The target is an L,D-TPase catalytic domain-containing protein from Acetobacteraceae.

Target sequence: MANLFEEFTASIGSIAMYFEEVAARVDKNPVSNPPTEGDWIVVSEDRHVIVLYKDGAIVKTITSFSTGGTWHGKPHPTPTGKGFKVIQKDADHESSLYKNPKTGRPAKMPLYVQFAPAVGFHVGDPGTASHGCIHLTQSDAQFVFDWSHVGTTHVWVIPRQQQHKKDAKDE

Starting nanobody binder, numbered sequentially rather than by an antibody scheme: DVQLVESGGGLVQPGGSLRLSCAASESITSSDSLAWYRQGPGEQRELVAVIFKTGTIHYADSVKGRFTISRDNAKNMVYLLMSNLRPEDTAVYYCNRNFGTPWGQGTQVTVSS

Here is the predicted structure of the unmutated complex.
């Protein structure tokens, strides 16, 4: 004969264990339900972390990077979404759009890993916002370059938290 | 089907050292990327160290300066030398070739405080 208190108590205990497990995953992952299959690069601007996954295993965590910002008064945000894939890799890539102001030559984007039109990961100053690309340190860019594969590595860029509709409930 | 067999785990005190070994059933060449992963209780499996086929070596931040990955292609072996072990290093350790599957059984490392 089932006891309603015992079933209720057991359900509460299971919910508490679930929240503890979810909290631990959030501490290491940019999302509560990280990818469990395939190769993924997940970028969280809000959490300021990039995590590389292989079939749910954490391959690398990157915290020294920058994304798109404002240039000459105009925003150049990094594109967001879950449906990107690596489409090109080029160890010695040069910008078709921007030039080095001191030399006049095309800006260099070493160890370029492209996932959107004119947007990718590359070596750059992680303290300086980009025109949309993701700046990585030399070491981290080398890892991403060596690890990723054209056509099979997914890229998920999670946008910065916009003002949430929590205030909409107060409106 | 390359089989990888991990060994050398055990119980150690904090500050201790262990050397993990991984034997491959097929030849390991310079064109292979070789890695160690670990999975602690209730944790996701995570990369600890890798030698890419380019020769570049990377370590997880949590083990930099304490762990050393190495390979001996003539013996078809991959090693992980672990020094200054901490309780949070307690995990099952897995070696891996070319970021592939399936996983082996792994070798348990327990650092008892």
């Amino acid at each position: 004969m089932a006891n309603l208190f015992e079933e209720f108590t057991a359900s509460i205990g299971s919910i508490a264990m679930y929240f503890e497990e979810v909290a631990a995953r959030v501490d290491k992952n940019p999302v509560s339900n990280p990818p469990t299959e395939g190769d993924w690069i997940v970028v969280s601007e809000d959490r300021h972390v990039i995590v590389l996954y292989k079939d749910g295993a954490i391959v690398k965590t990157i915290t020294s990077f920058s994304t798109g910002g404002t240039w000459h008064g105009k925003p150049h945000p990094t594109p967001t979404g879950k449906g990107f894939k690596v489409i090109q890799k080029d160890a010695d890539h040069e910008s078709s759009l921007y030039k080095n102001p001191k030399t006049g030559r095309p800006a260099k984007m070493p160890l370029y890993v492209q996932f959107a039109p004119a947007v990718g990961f590359h070596v750059g100053d992680p303290g300086t916002a980009s025109h949309g690309c993701i700046h990585l340190t030399q070491s981290d860019a080398q890892f991403v370059f060596d690890w990723s594969h054209v056509g099979t590595t997914h890229v998920w860029v999670i946008p910065r938290q916009q003002q949430h509709k929590k205030d909409a409930k107060d409106e | 089907d390359v089989q990888l067999v991990e060994s050398g785990g055990g119980l150690v005190q904090p500050g201790g050292s262990l050397r993990l070994s991984c034997a491959a059933s097929e030849s390991i060449t310079s064109s292979d990327s070789l890695a160690w992963y670990r999975q602690g209780p209730g944790e996701q499996r995570e990369l600890v160290a890798v030698i890419f086929k380019t020769g570049t070596i990377h370590y997880a931040d949590s083990v930099k300066g304490r762990f050393t990955i190495s390979r001996d292609n003539a013996k078809n072996m991959v090693y992980l030398l672990m020094s200054n072990l901490r309780p949070e290093d307690t995990a099952v350790y897995y070696c891996n070739r070319n970021f592939g599957t399936p996983w082996g059984q792994g070798t348990q490392v327990t650092v008892s405080s």

All structures and binding effects here are computed rather than measured, and the predictions may be mistaken.

Trial 1 changes F to L at position 52 of the binder. Set against the template, meaning the best design so far, this variant is predicted to underperform by a wide margin. In the starting design, F52 in CDR2 rests against F143, D146 and W147, a helical patch of the target. With leucine there, the binder cannot be placed reliably on the target. Leucine is hydrophobic but lacks a broad, flat ring, which suggests that hydrophobicity alone is not enough for this largely aromatic patch. The template keeps F52.

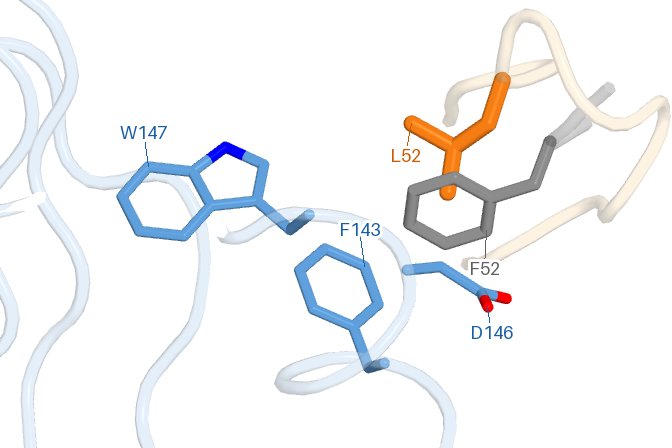
F to L at position 52 is shown with the old side chain in gray, the new one in orange, and target residues F143, D146 and W147 in blue. In every panel, a dashed line is a polar contact in that particular model; the description keeps to bonds found in a majority of the models.

Trial 2 changes H to R at position 58, and the prediction reads as a probable large loss in affinity. Binder H58, also in CDR2, lies against target F143, whereas the arginine variant has no dependable binding arrangement. A long, flexible, charged side chain may be a poor substitute for a compact ring beside that phenylalanine. The mutation is dropped.

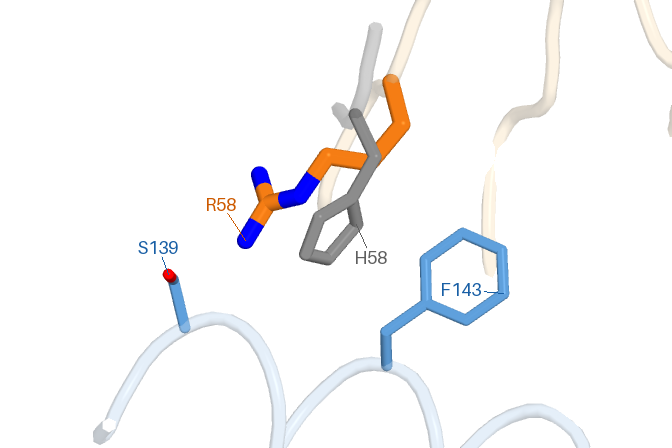
H to R at position 58 is shown beside target residues S139 and F143.

Trial 3 changes F to I at position 52. For this variant, the predicted strength of binding shrinks sharply. The packing against target F143, D146 and W147 gives way to an uncertain placement of the whole binder. Isoleucine branches close to the backbone and probably cannot cover the surface that the ring covers. The template is unchanged.

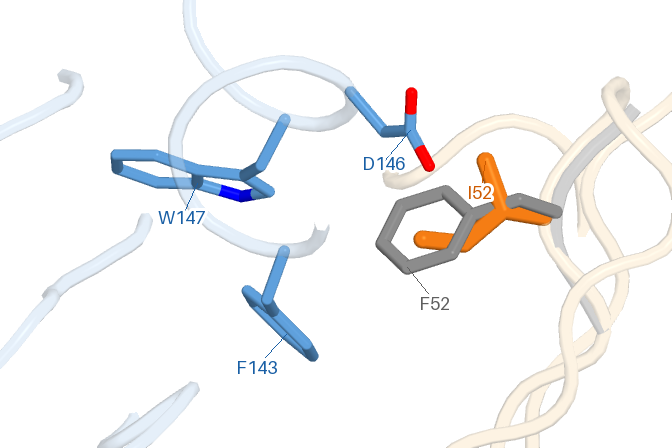
F to I at position 52 is shown with the variant laid onto the template's pose, near target F143, D146 and W147.

Trial 4 puts F to D at position 52 into the binder, and computed affinity is greatly decreased relative to the template. No trustworthy complex emerges, so the new contacts are unknown. Aspartate removes the ring that meets target F143 and W147, and it would bring a negative charge close to target D146. Either effect could contribute, and F52 stays.

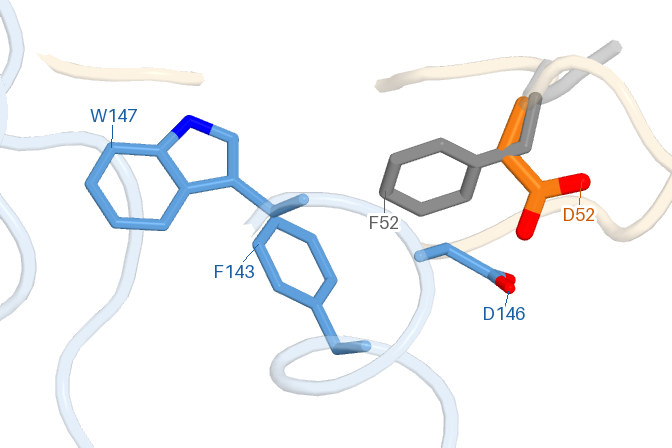
F to D at position 52 is shown with the variant superimposed on the template's pose, near target F143, D146 and W147.

Trial 5 changes H to N at position 58. The variant's modelled binding falls far short of the template's. Histidine leans on target F143, but with asparagine the binder's position is unresolved. Asparagine can mimic some of histidine's hydrogen bonding, so this result, taken with the arginine one, suggests that the ring itself matters. H58 is retained.

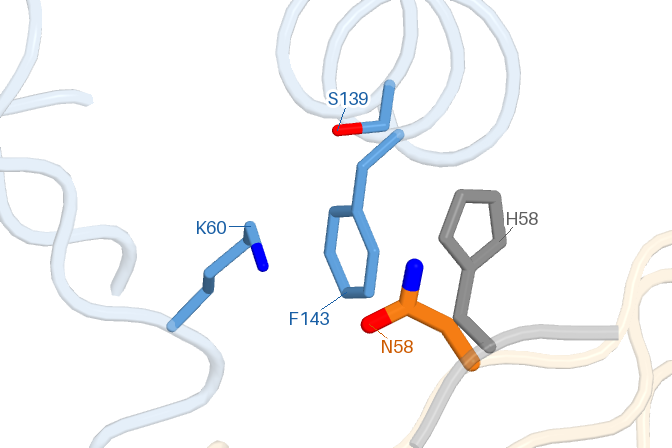
H to N at position 58 is shown with target residues K60, S139 and F143.

Trial 6 changes T to S at position 54. In a word, the prediction is worse. This CDR2 residue only grazes target D146, whether it is threonine or serine, so the contacts do not explain the loss. Threonine's extra methyl group may help to shape the loop near binder F52. The template keeps T54.

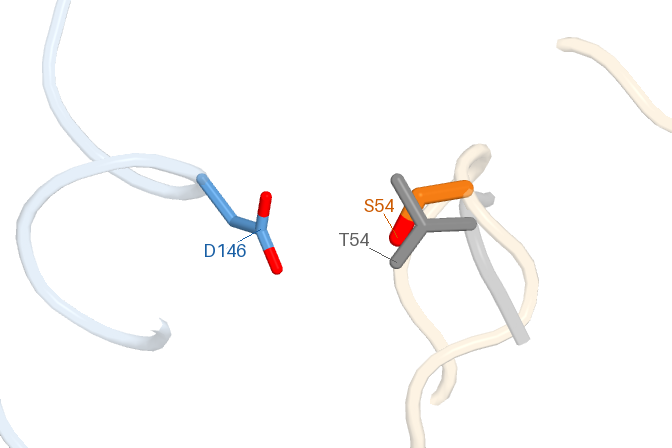
T to S at position 54 is shown next to target D146.

Trial 7 changes F to V at position 99. Set against the template, this variant is predicted to outperform it. F99 in CDR3 lies against target W147, whereas V99 meets target G38 and the strand residue D39. Contacts also appear elsewhere: binder D32 settles against target H149, and binder W103 against target D55 and A57. The smaller side chain plausibly lets the binder seat differently, trading a local aromatic contact for a broader fit. The V99 variant becomes the template.

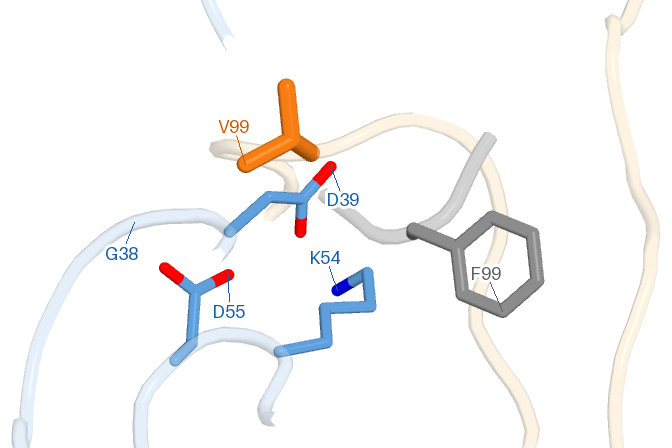
F to V at position 99 is shown with the earlier binder laid onto the new pose, near target G38, D39, K54 and D55.

Trial 8 changes V to P at position 50, and the computed result points to a large loss in affinity. In this template, V50 of CDR2 only brushes target F143. Proline sits more closely against it, and binder H58 gains a hydrogen bond to target D146. However, binder Y37, F52 and V99 lose their packing against target V59, F143 and D39, respectively. Proline restricts the backbone and has no amide hydrogen, so it may distort the strand that positions its neighbours. The mutation is discarded.

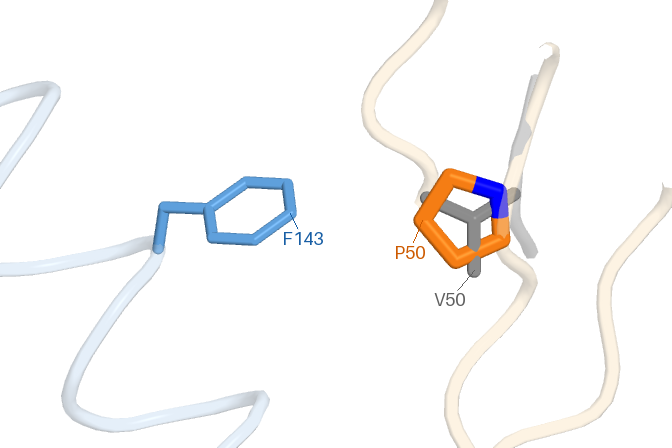
V to P at position 50 is shown beside target F143.

Trial 9 changes R to Y at position 97. Here the expected strength of binding diminishes. R97 in CDR3 makes only glancing contact with target K54, while Y97 forms a backbone hydrogen bond with it. That apparent gain does not account for the outcome, and it shows that an added hydrogen bond need not improve a design. The template keeps R97.

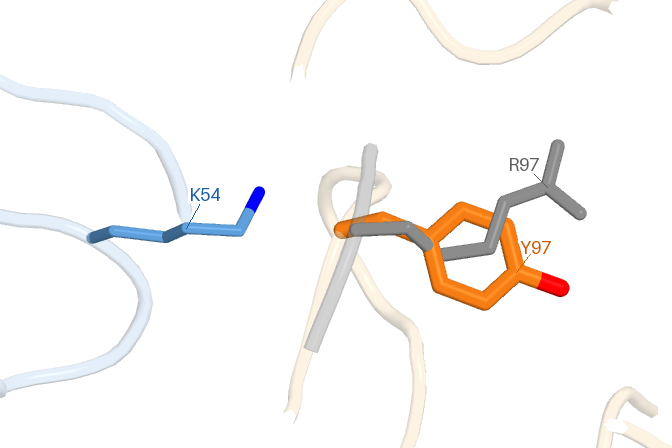
R to Y at position 97 is shown with target K54.

Trial 10 applies F to I at position 52 to the binder that now carries V99, and predicted affinity is far lower than the template's. F52 still lies against target F143, D146 and W147 in this template, and the isoleucine variant again has no reliable placement. The contacts gained with V99 apparently cannot make up for the missing ring. F52 remains.

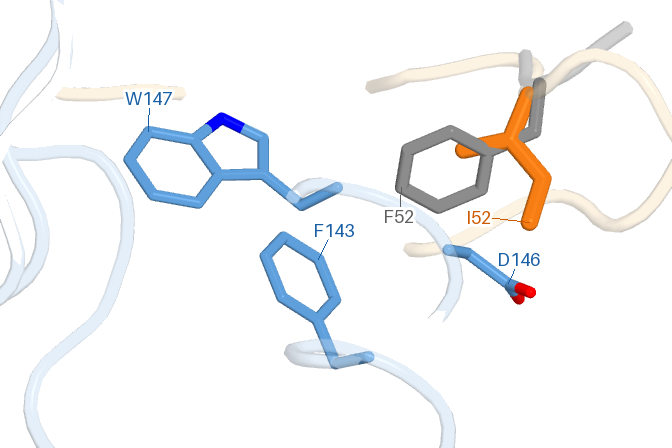
F to I at position 52 is shown with the variant laid onto the V99 template's pose, near target F143, D146 and W147.

Trial 11 changes N to D at position 96. The variant's modelled binding roughly parallels the template's. N96 in CDR3 forms a hydrogen bond with target K54, while D96 lies against that lysine and makes a salt bridge with it. Meanwhile, binder D32, V99 and W103 lose their packing against target H149, D39 and D55, respectively. The charge pair suits K54, but its benefit seems to be offset by these losses. The template keeps N96.

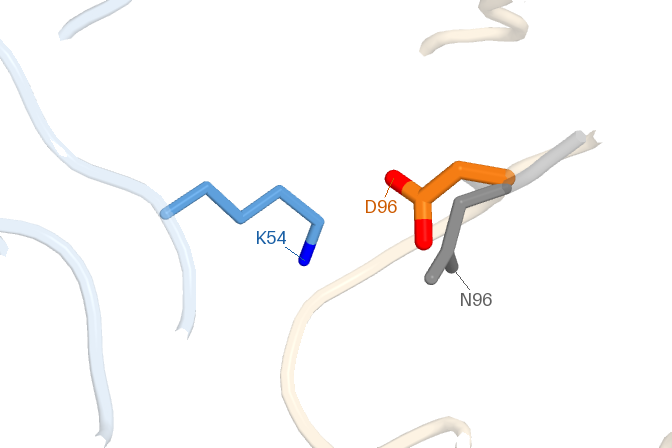
N to D at position 96 is shown beside target K54.

Trial 12 changes F to D at position 52 in the V99 template. In brief, the prediction is much worse. As in trial 4, the ring's contacts with target F143, D146 and W147 are replaced by no credible arrangement. A small, charged side chain appears to suit this patch poorly in either background, and the mutation is set aside.

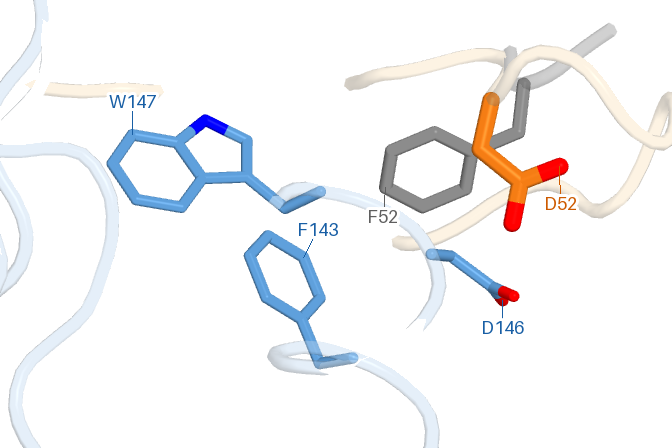
F to D at position 52 is shown with the variant superimposed on the V99 template's pose, near target F143, D146 and W147.

Trial 13 changes F to M at position 52. Compared with the template, this variant is predicted to underperform. Methionine still reaches target F143, D146 and W147, but binder D32, Y37 and W103 no longer sit against target H149, V59 and D55, respectively. The loss is milder than with leucine, isoleucine or aspartate, perhaps because a long, flexible, nonpolar chain can span the patch without quite reproducing the ring's shape. The template keeps phenylalanine.

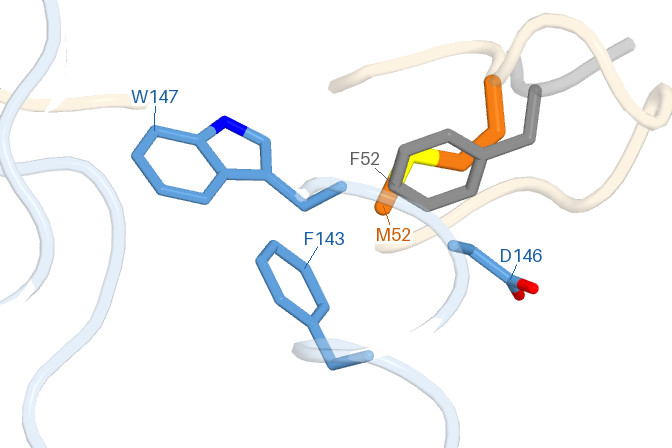
F to M at position 52 is shown with target residues F143, D146 and W147.

Trial 14 changes G to D at position 100, and the prediction reads as a probable gain in affinity. G100 in CDR3 makes a backbone hydrogen bond with the target loop residue D55. D100 gives this up and only skims target K54, while binder W103 gains a hydrogen bond to D55. Since the aspartate makes so little contact, its benefit may be indirect: replacing a flexible glycine could steady CDR3 and help to position W103. Attraction to the nearby lysine may also contribute. The design with V99 and D100 becomes the template.

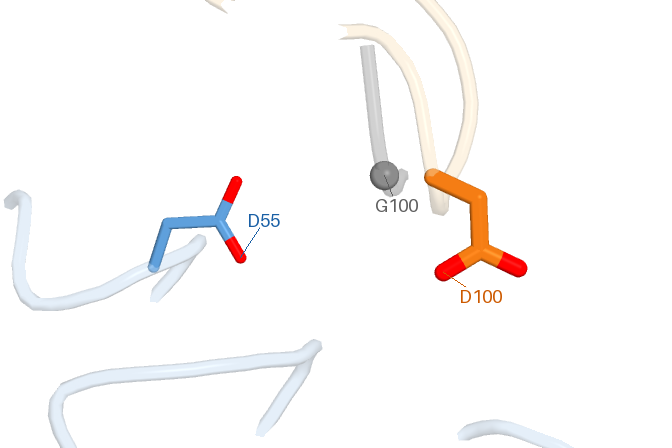
G to D at position 100 is shown next to target D55.

Trial 15 changes S to N at position 33. For this variant, the computed strength of binding drops steeply. S33 in CDR1 has no lasting contact with the target, whereas asparagine just reaches target D146 and H149. At the same time, binder D32 loses its hydrogen bond to H149, and binder W103 its packing against target A57. The larger side chain may crowd this part of the interface and displace more useful contacts. S33 is retained.

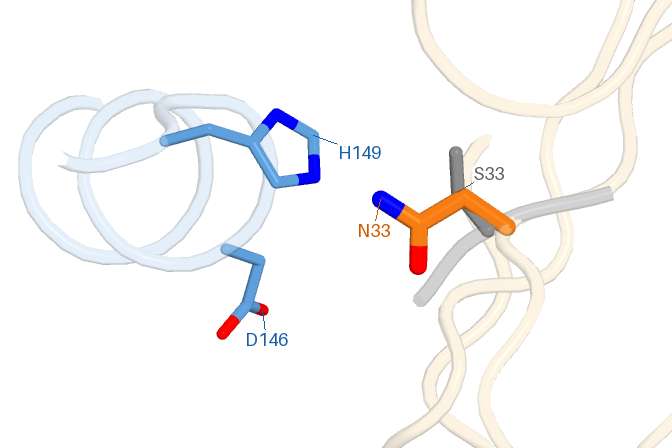
S to N at position 33 is shown with target residues D146 and H149.

Trial 16 puts D to A at position 32 into the binder, and predicted affinity is decreased relative to the template. D32 in CDR1 both lies against target H149 and forms a hydrogen bond with it. Alanine hardly reaches the histidine, and binder F52 also loses its packing against target F143. The likely cause is removal of the carboxylate, a good partner for histidine, which may also help to hold the neighbouring contacts in place. The template keeps D32.

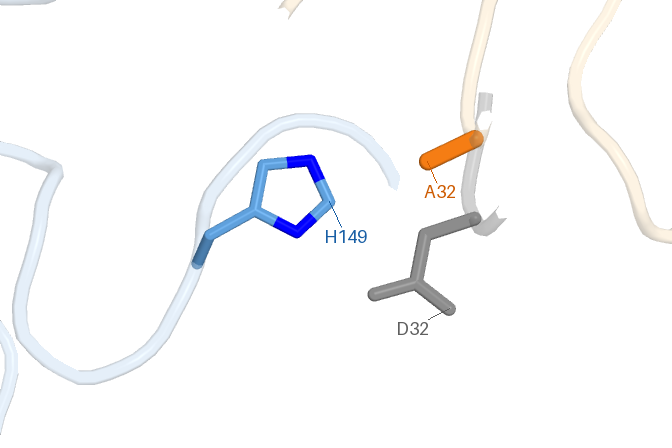
D to A at position 32 is shown beside target H149.

The best design overall is the one from trial 14, which carries F to V at position 99 and G to D at position 100. It is predicted to bind far better than the starting design, and its interface is modelled with confidence.

Final sequence: DVQLVESGGGLVQPGGSLRLSCAASESITSSDSLAWYRQGPGEQRELVAVIFKTGTIHYADSVKGRFTISRDNAKNMVYLLMSNLRPEDTAVYYCNRNVDTPWGQGTQVTVSS

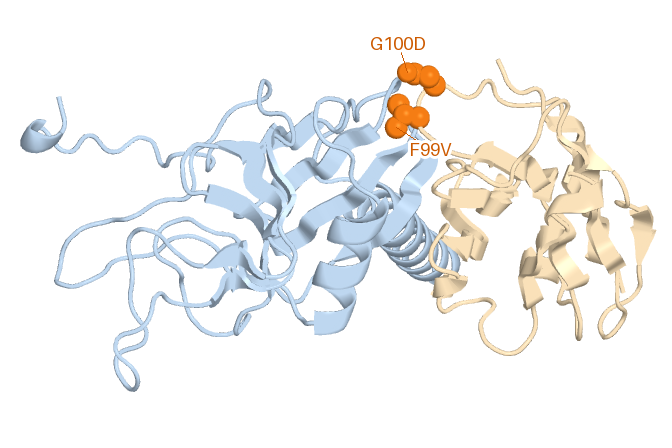
The whole final complex is shown with the target in pale blue, the binder in pale orange, and the mutated side chains V99 and D100 as orange spheres.

The predictions favor a binder that covers the target's helical patch while also engaging its strands and loops. At the patch formed by target F143, D146 and W147, they prefer rings: phenylalanine at binder position 52 and histidine at 58, with valine at 50 alongside. Near target H149, they prefer a hydrogen-bonding aspartate at binder position 32 and a small serine at 33.

Along the target strand from A57 to V59, the binder's framework carries the modelled interface. Binder R45 and L47 pair backbone to backbone with target I58, binder Y37 and L47 supply hydrophobic packing, and binder Q44 forms a hydrogen bond with target N29. No trial varies these positions, so their side-chain preferences are untested.

Around target K54 and D55, the predictions favor a CDR3 that brings binder positions 96 to 98 against the lysine and lets the framework residue W103 engage K54, D55 and A57. Valine is preferred to phenylalanine at 99, and aspartate to glycine at 100. Neither is a main contact in the final complex, so both probably act through the shape of the loop. Asparagine and aspartate serve about equally at 96.

The predictions argue against removing the rings at 52 and 58, placing proline at 50, enlarging S33 to asparagine or trimming D32 to alanine. They also disfavor serine at 54 and tyrosine at 97, for reasons the contacts leave open. A new local contact is worth judging by what happens to the rest of the interface.